The nanobody covers the face of a beta sheet on the TonB C-terminal domain-containing protein from Flavobacterium, along with nearby loops and a short, acidic helical stretch. Hydrophobic side chains on the strands lie among lysines and carboxylates, so the surface mixes greasy patches with charges of either sign.

Target sequence: MKKIILLFITFLCIQNSFSQISIPENDIQKRTYNNEEVQVKAEFPNGERKFNEFVLENFKNKFHKDFPNAVLVGFIVDIDGSVNDIEIISGASNATAKKIKKIIKTSPKWLPGEHEGYRVKTKVITTLKLHL

Starting nanobody: QVQLVESGGRLVQTGGSLRLSCAASGDISSIDLMGWFRQAPGKEREFVAAIMSKGGSTYYADSVAGRFTISRDNAKNTVALQMNSLKPEDTAIYYCAALEFEEGSPFQFYWGQGTQVTVSS

Computed backbone of the complex, before any changes:
């Protein structure tokens, strides 16, 4: 009887200690991290060059004359790889920026960021290099 | 609350060099990007250069790439813009900017008061 009670008390202490070391999955996944600070970066399938090509290939007018060379963009990559909260920070006229934003909305799913063993939302700020 | 104070703007000759500085104070731990914008008379404010608060990645407008260098001193929370090979087209008020990006809101900008750069022919 006393030995069983002692084992039960010891088991409860181990469970409480184990529970303290765990971070709730929803708390980690509710935070948005900078892509530069996560352990596994969010990235476009097959990398940044393919992202630039995706954006460039989706322009109807591919002439160089009024085409931006470099555009600073920011967006959120969600845990499912979807791209949200797209903003054109600089480098494009208002009309071109609206077009780029619409194109990025059609992005295939990104590989999501990973931090502390979880997929996390990440802020991506990057330069689109759109020169031919 | 973030406060930005620019310094270093002055008159220089074409081909000259100039260094701008920006000191950041307040709650700066949430700042994702610091950098410089400029506004010439009669024109809209345009991007010049930026540096990430973490990782140190840098970004430049095409018009200044190769001539300007942005850098950051983490210990002093300052960002500097080294401007070389200056042209009359670089004449503008230069504004330090800090950018905070939170989910559900696009970007929150904080602005300095600006420092005048004049490049004479």
């Amino acid at each position: 009887m006393k030995k069983i009670i002692l084992l039960f008390i010891t088991f409860l202490c181990i469970q409480n200690s184990f529970s303290q070391i765990s971070i709730p999955e929803n708390d980690i996944q509710k935070r948005t991290y900078n892509n530069e600070e996560v352990q596994v970066k969010a990235e476009f399938p097959n990398g940044e060059r393919k992202f630039n090509e995706f954006v460039l290939e989706n322009f109807k007018n591919k002439f160089h004359k009024d085409f931006p060379n470099a555009v600073l963009v920011g967006f959120i990559v969600d845990i499912d790889g979807s791209v949200n909260d797209i903003e054109i920070i600089s480098g494009a006229s208002n009309a071109t920026a609206k077009k780029i934003k619409k194109i990025i909305k059609t992005s295939p799913k990104w590989l999501p960021g990973e931090h502390e063993g979880y997929r996390v939302k990440t802020k991506v700020i990057t330069t689109l290099k759109l020169h031919l | 609350q973030v406060q930005l104070v620019e310094s270093g703007g002055r008159l220089v000759q074409t081909g000259g060099s100039l260094r701008l500085s920006c000191a950041a104070s307040g709650d700066i731990s949430s700042i994702d990007l610091m950098g410089w914008f400029r506004q010439a008379p009669g024109k809209e404010r345009e991007f010049v250069a930026a540096i990430m608060s973490k990782g140190g990645s840098t970004y430049y407008a095409d018009s200044v790439a190769g001539r300007f260098t942005i850098s950051r001193d983490n210990a002093k929370n300052t960002v500097a813009l080294q401007m070389n090979s200056l042209k009359p087209e670089d004449t503008a008020i230069y504004y330090c900017a800090a950018l905070e990006f939170e989910e559900g809101s696009p970007f929150q900008f904080y602005w300095g008061q600006g420092t005048q750069v004049t490049v004479s022919s």

Every structure here is a model, and every rise, fall or tie in affinity is a computed estimate, with nothing measured. Numbering runs sequentially along each chain, without an antibody scheme. Each trial modifies the parent sequence, meaning the best design so far, which is initially the starting nanobody.

## Trial 1

Changing glutamate 103 to arginine and proline 106 to phenylalanine, both in CDR3, gives lower predicted affinity. In the parent, Glu103 forms a salt bridge with target Lys121 and a hydrogen bond with Thr32, while Pro106 only grazes target Glu87. The variant cannot be placed reliably. Arginine could be repelled by the lysine, or losing proline could loosen the loop.

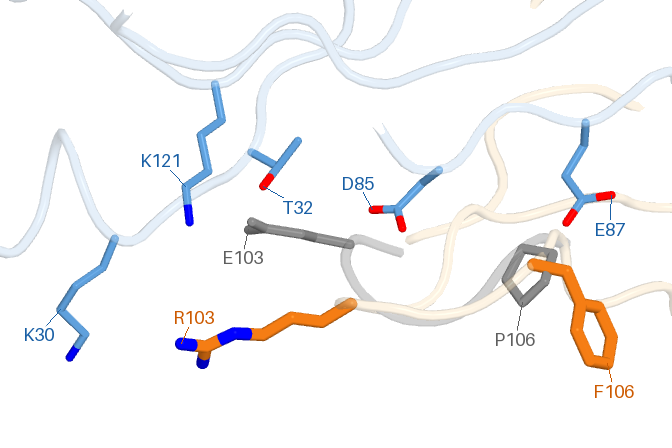
Glutamate 103 to arginine and proline 106 to phenylalanine near Thr32, Glu87 and Lys121, with old side chains gray, new ones orange and target residues blue. The close-ups each come from a single predicted structure, whose polar contacts are dashed; the description keeps to bonds found in a majority of the models.

## Trial 2

With aspartate 32 to glutamate in CDR1 and phenylalanine 107 to tyrosine in CDR3, predicted affinity is much lower. Asp32 pairs with target Lys123, and Phe107 rests on target Gly74, Glu87 and Ile89. The variant's position is uncertain. Both replacements are conservative but add length, which a close fit may not allow.

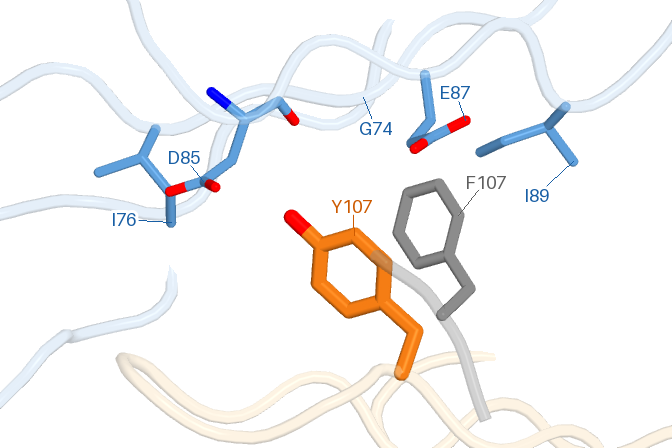
Phenylalanine 107 to tyrosine, laid onto the parent's pose, near target Gly74, Glu87 and Ile89.

## Trial 3

Serine 57 to glutamate, in CDR2, leaves predicted affinity lower. The serine donates a hydrogen bond to target Glu36. No dependable pose emerges for the variant, but swapping that donor for a negative charge beside another carboxylate is a plausible cause.

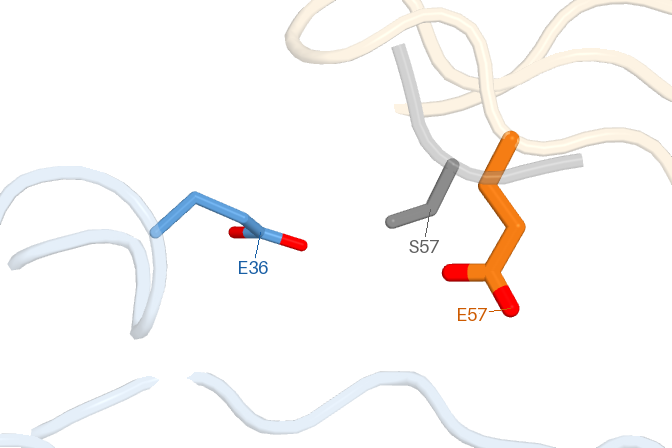
Serine 57 to glutamate beside target Glu36.

## Trial 4

Lysine 54 to aspartate in CDR2 and phenylalanine 101 to proline in CDR3 together make predicted affinity much lower. Lys54 forms a salt bridge with target Glu37. Phe101 lies against target Ile76 and Lys123, and its backbone hydrogen-bonds to the latter. The new complex is too uncertain to read. Aspartate would face a like charge, and proline restricts the backbone and lacks an amide hydrogen, so either could be responsible.

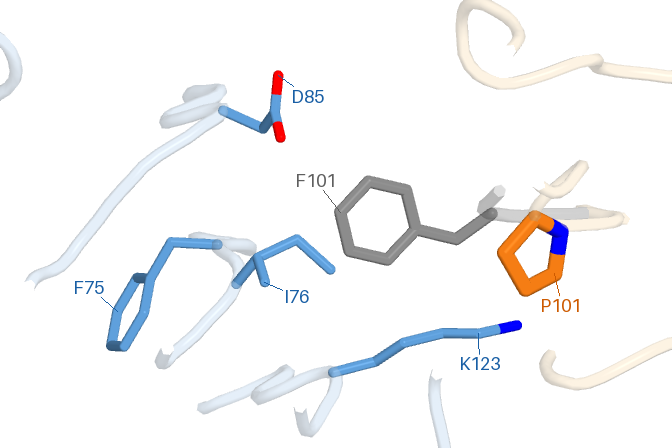
Phenylalanine 101 to proline, laid onto the parent's pose, near target Ile76 and Lys123.

## Trial 5

For phenylalanine 101 to histidine, predicted affinity is essentially unchanged. Histidine keeps the packing on target Ile76 and Lys123 and the backbone bond, and adds a hydrogen bond to target Asp85. The binder's Phe107 meanwhile trades target Ile89 for Phe75. A polar ring appears acceptable here, but the parent sequence stays.

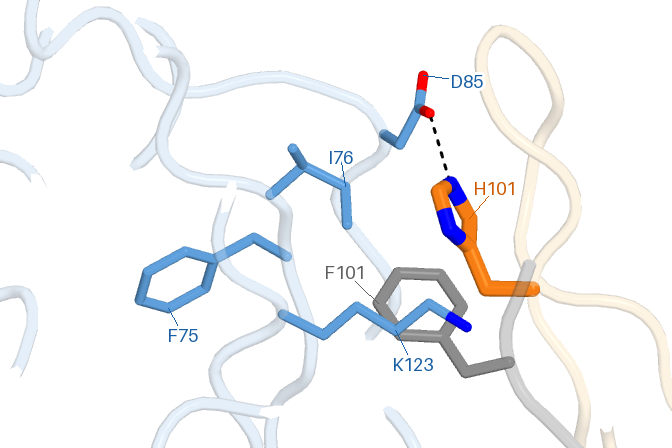
Phenylalanine 101 to histidine among target Phe75, Ile76, Asp85 and Lys123.

## Trial 6

Replacing phenylalanine 109 with tyrosine in CDR3 makes predicted affinity much higher. The ring gives up its packing on target Ile89 for a hydrogen bond to target Glu87, and the binder's Tyr59 gains contact with target Ile125. The added hydroxyl suits a carboxylate and probably contributes in this setting. This variant becomes the parent sequence.

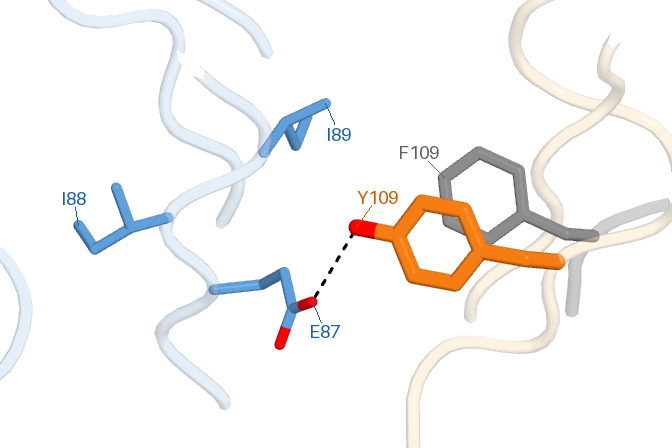
Phenylalanine 109 to tyrosine near target Glu87, Ile88 and Ile89.

## Trial 7

Lysine 54 to isoleucine with phenylalanine 107 to leucine leaves predicted affinity about level. Ile54 loses the salt bridge to target Glu37, but escapes the like charge of Arg31 and packs against Asn34, Glu36 and Glu37. Leu107 stays on target Glu87 and exchanges Gly74 for Ile89. Elsewhere, the binder's Gly56 loses its backbone bond to target Glu36. Gains and losses may cancel, and neither replacement is kept.

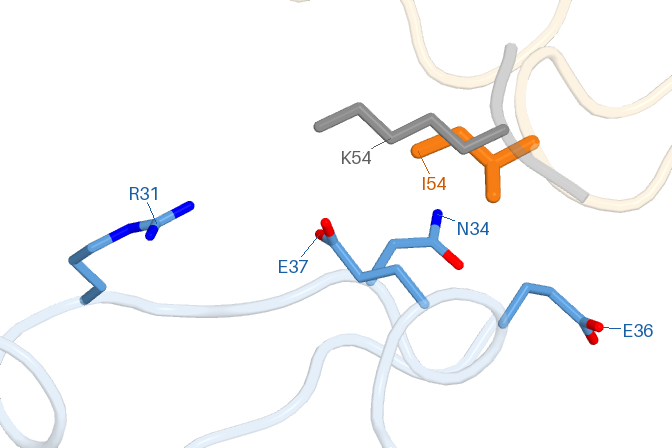
Lysine 54 to isoleucine near target Arg31, Asn34, Glu36 and Glu37.

## Trial 8

Pairing lysine 54 to tyrosine with glutamate 103 to arginine yields lower predicted affinity. Tyr54 covers the same target residues as isoleucine does. Arg103 forfeits the salt bridge to target Lys121 and only brushes Lys30, Asp85 and Lys121. The binder's Gly56 and Phe101 also lose backbone bonds. The charge reversal is a reasonable suspect, though it is not tested alone.

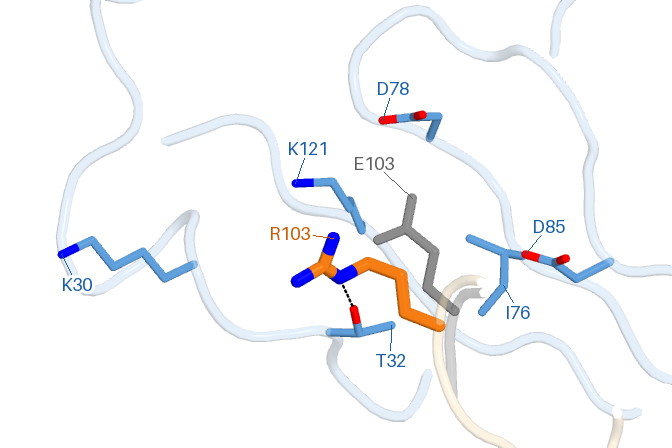
Glutamate 103 to arginine near target Lys30, Asp85 and Lys121.

## Trial 9

Serine 30 to asparagine, in CDR1, makes no real difference to predicted affinity. Neither side chain holds a lasting contact with the target, which fits a position outside the core of the interface. The parent sequence is retained.

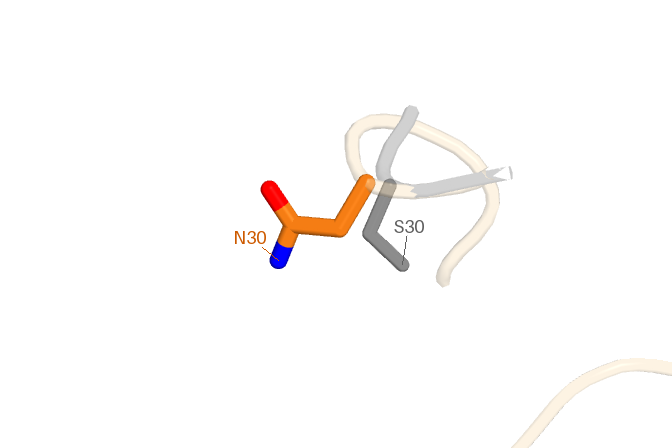
Serine 30 to asparagine, with no target residue near enough to draw.

## Trial 10

Here the replacements are tyrosine 59 to lysine in CDR2, plus serine 105 to threonine and tyrosine 109 to arginine in CDR3, and predicted affinity is lower. Tyr59 packs on target Leu72 and Ile125 and bonds to the Ile125 backbone, whereas lysine reaches only Thr126. Thr105 loses serine's faint contact with target Asp85. Arg109 leaves target Glu87 to bond with the backbone of Ile88 and Ile89. Reduced coverage of the hydrophobic strands may outweigh these new bonds.

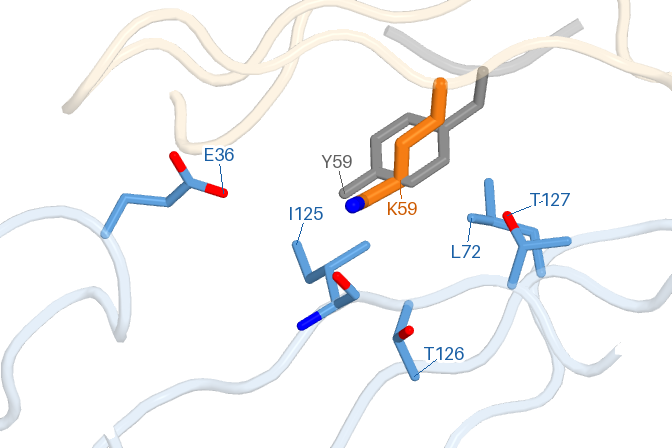
Tyrosine 59 to lysine near target Leu72, Ile125 and Thr126.

## Trial 11

Lysine 54 to glycine and tyrosine 109 to glycine result in much lower predicted affinity. These remove the side chains that engage target Glu37 and Glu87, and the model finds no convincing placement. Lost contacts and a floppier backbone could both contribute.

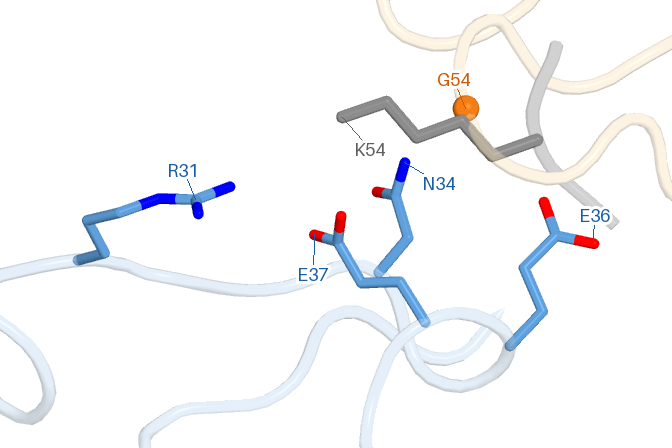
Lysine 54 to glycine near target Arg31 and Glu37.

## Trial 12

When lysine 54 to isoleucine is combined with serine 57 to arginine, predicted affinity holds roughly steady. Ile54 again settles against target Asn34, Glu36 and Glu37. Arg57 drops serine's hydrogen bond to target Glu36 and merely skims the surface, forming no salt bridge despite the nearby acids. That serine bond therefore seems dispensable here. The parent sequence stands.

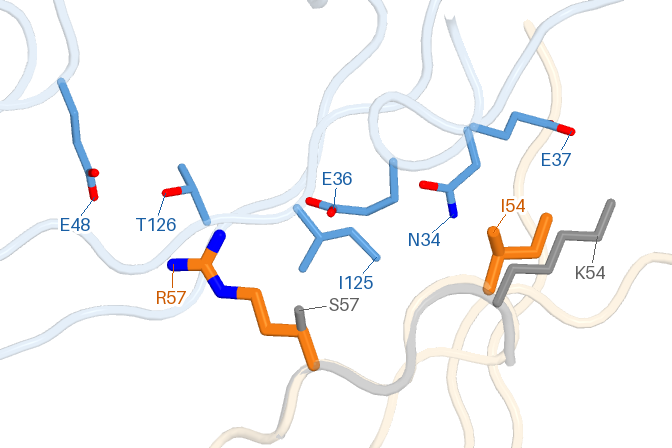
Lysine 54 to isoleucine and serine 57 to arginine near target Asn34, Glu36 and Glu37, with the old binder laid onto the new pose.

## Trial 13

Serine 30 to asparagine, phenylalanine 101 to leucine and, also in CDR3, glutamate 102 to arginine together give higher predicted affinity. Asn30 grazes target Lys123. Leu101 lets go of target Ile76 but keeps Lys123, Ile125 and the backbone bond. Arg102 gives up glutamate's salt bridge to target Lys123 and lies loosely near Ile76 and Asp85.

Target Glu87 now bonds to the backbone of the binder's Phe107 and no longer to Tyr109. A resettled CDR3 may explain the gain, but no single replacement can be credited. All three enter the parent sequence.

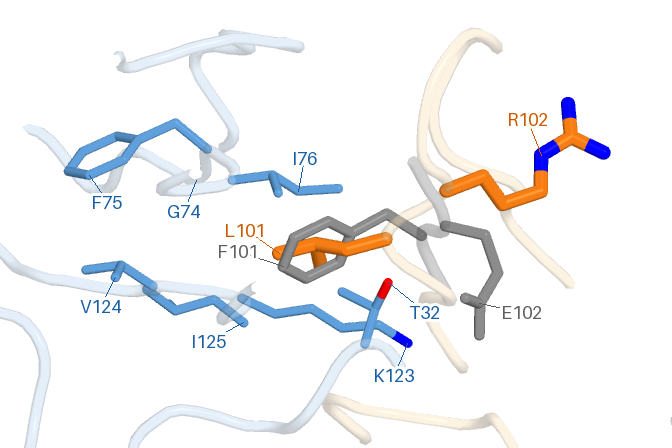
Phenylalanine 101 to leucine and glutamate 102 to arginine near target Ile76, Lys123 and Ile125.

## Trial 14

After glycine 55 to methionine and serine 57 to asparagine in CDR2, plus leucine 101 to asparagine, predicted affinity is much lower. In the parent, Gly55 and Ser57 sit by target Glu36, and Leu101 packs on target Lys123 and Ile125. No trustworthy pose is available for comparison. Methionine may strain the CDR2 turn, or asparagine may cover the strand less well than leucine or a ring.

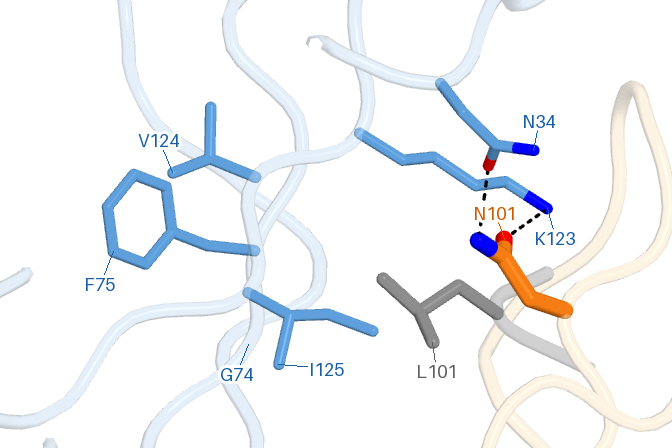
Leucine 101 to asparagine near target Gly74, Lys123 and Ile125.

## Trial 15

Leucine 33 to phenylalanine in CDR1, alongside glutamate 103 to asparagine, also brings much lower predicted affinity. Leu33 rests on target Ile125, where a ring might be too bulky, and neutral asparagine cannot keep the salt bridge to target Lys121. With the variant's placement unresolved, both explanations remain tentative.

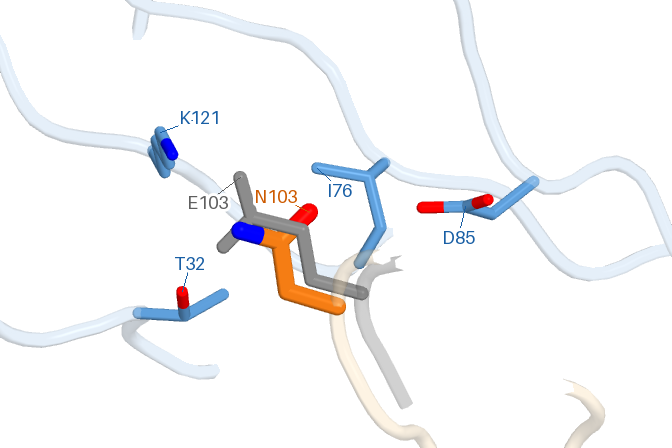
Glutamate 103 to asparagine near target Thr32, Ile76 and Lys121.

## Trial 16

Proline 106 to tyrosine on its own makes predicted affinity much lower. Proline hardly reaches target Glu87, and tyrosine finds no stable partner. The binder's Phe107 loses its backbone bond to Glu87, while Tyr109 regains its hydrogen bond there without rescuing the design. Proline's likely role is to hold the loop in shape.

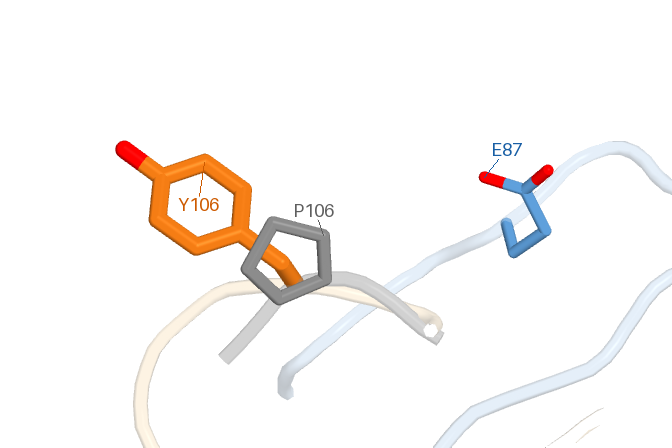
Proline 106 to tyrosine near target Glu87.

## Trial 17

Lysine 54 to isoleucine and phenylalanine 107 to leucine, the pair from trial 7, now give higher predicted affinity. In this parent, Lys54 has no salt bridge to lose but still sits near target Arg31. Ile54 removes that like charge and adds packing on target Glu36. Leu107 keeps the backbone bond to target Glu87 and leaves Gly74 and Asp85, while the binder's Leu101 gains target Gly74 and Phe75.

Some contacts go, including the binder's Met52 on target Glu36. The two leucines may fit together better, which would explain why the background matters. Both replacements join the parent sequence.

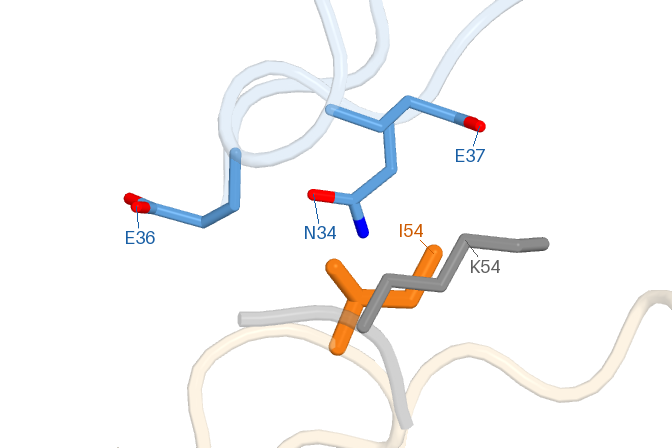
Lysine 54 to isoleucine against target Asn34, Glu36 and Glu37.

## Trial 18

With aspartate 32 to asparagine, leucine 33 to valine and, in CDR3, glycine 104 to arginine, predicted affinity is much lower. Asn32 hydrogen-bonds to target Asn34 and Lys123 but loses the salt bridge and its packing on Ile125. Val33 still touches target Ile125, and Arg104 keeps the backbone bond to target Asp85. The missing charge pair is the clearest loss, although replacing glycine could also strain the loop.

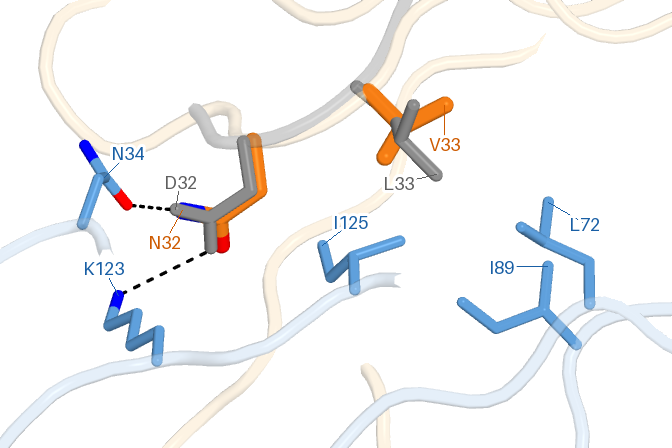
Aspartate 32 to asparagine and leucine 33 to valine near target Asn34, Lys123 and Ile125.

## What this target wants

The best design is that of trial 17, with a confidently modelled interface and much higher predicted affinity than the start. It carries Asn30, Ile54, Leu101, Arg102, Leu107 and Tyr109.

Final sequence: QVQLVESGGRLVQTGGSLRLSCAASGDISNIDLMGWFRQAPGKEREFVAAIMSIGGSTYYADSVAGRFTISRDNAKNTVALQMNSLKPEDTAIYYCAALELREGSPLQYYWGQGTQVTVSS

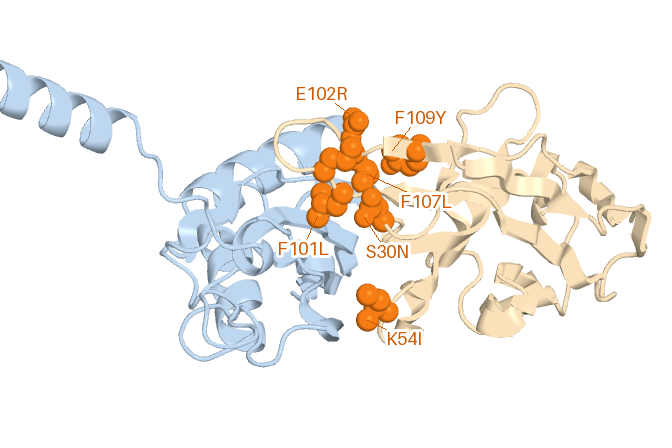
The final complex, with the target pale blue, the binder pale orange and side chains that differ from the start as orange spheres.

The predictions favor acidic side chains at binder positions 32 and 103, facing target Lys123 and Lys121. Every variant that alters Asp32 or Glu103 fares worse, though always with other replacements present. They also favor hydrophobic cover for the strands: the binder's Leu33 and Met52 on target Ile125, Tyr59 on Leu72, Phe47 on Ser90, and Leu101 across Gly74 to Ile76. Ile54 suits the patch around target Glu36, at least alongside Leu107 in the later background.

In CDR3, the models favor keeping Pro106 and the backbone bonds from binder positions 101, 104 and 107 to target Lys123, Asp85 and Glu87. Tyrosine at 109 gives a large predicted gain when introduced, although its hydrogen bond is absent from the final interface. The predictions argue against an acid at 57 and tyrosine at 106, and, less directly, against an acid at 54, proline at 101 and glycine at 54 and 109.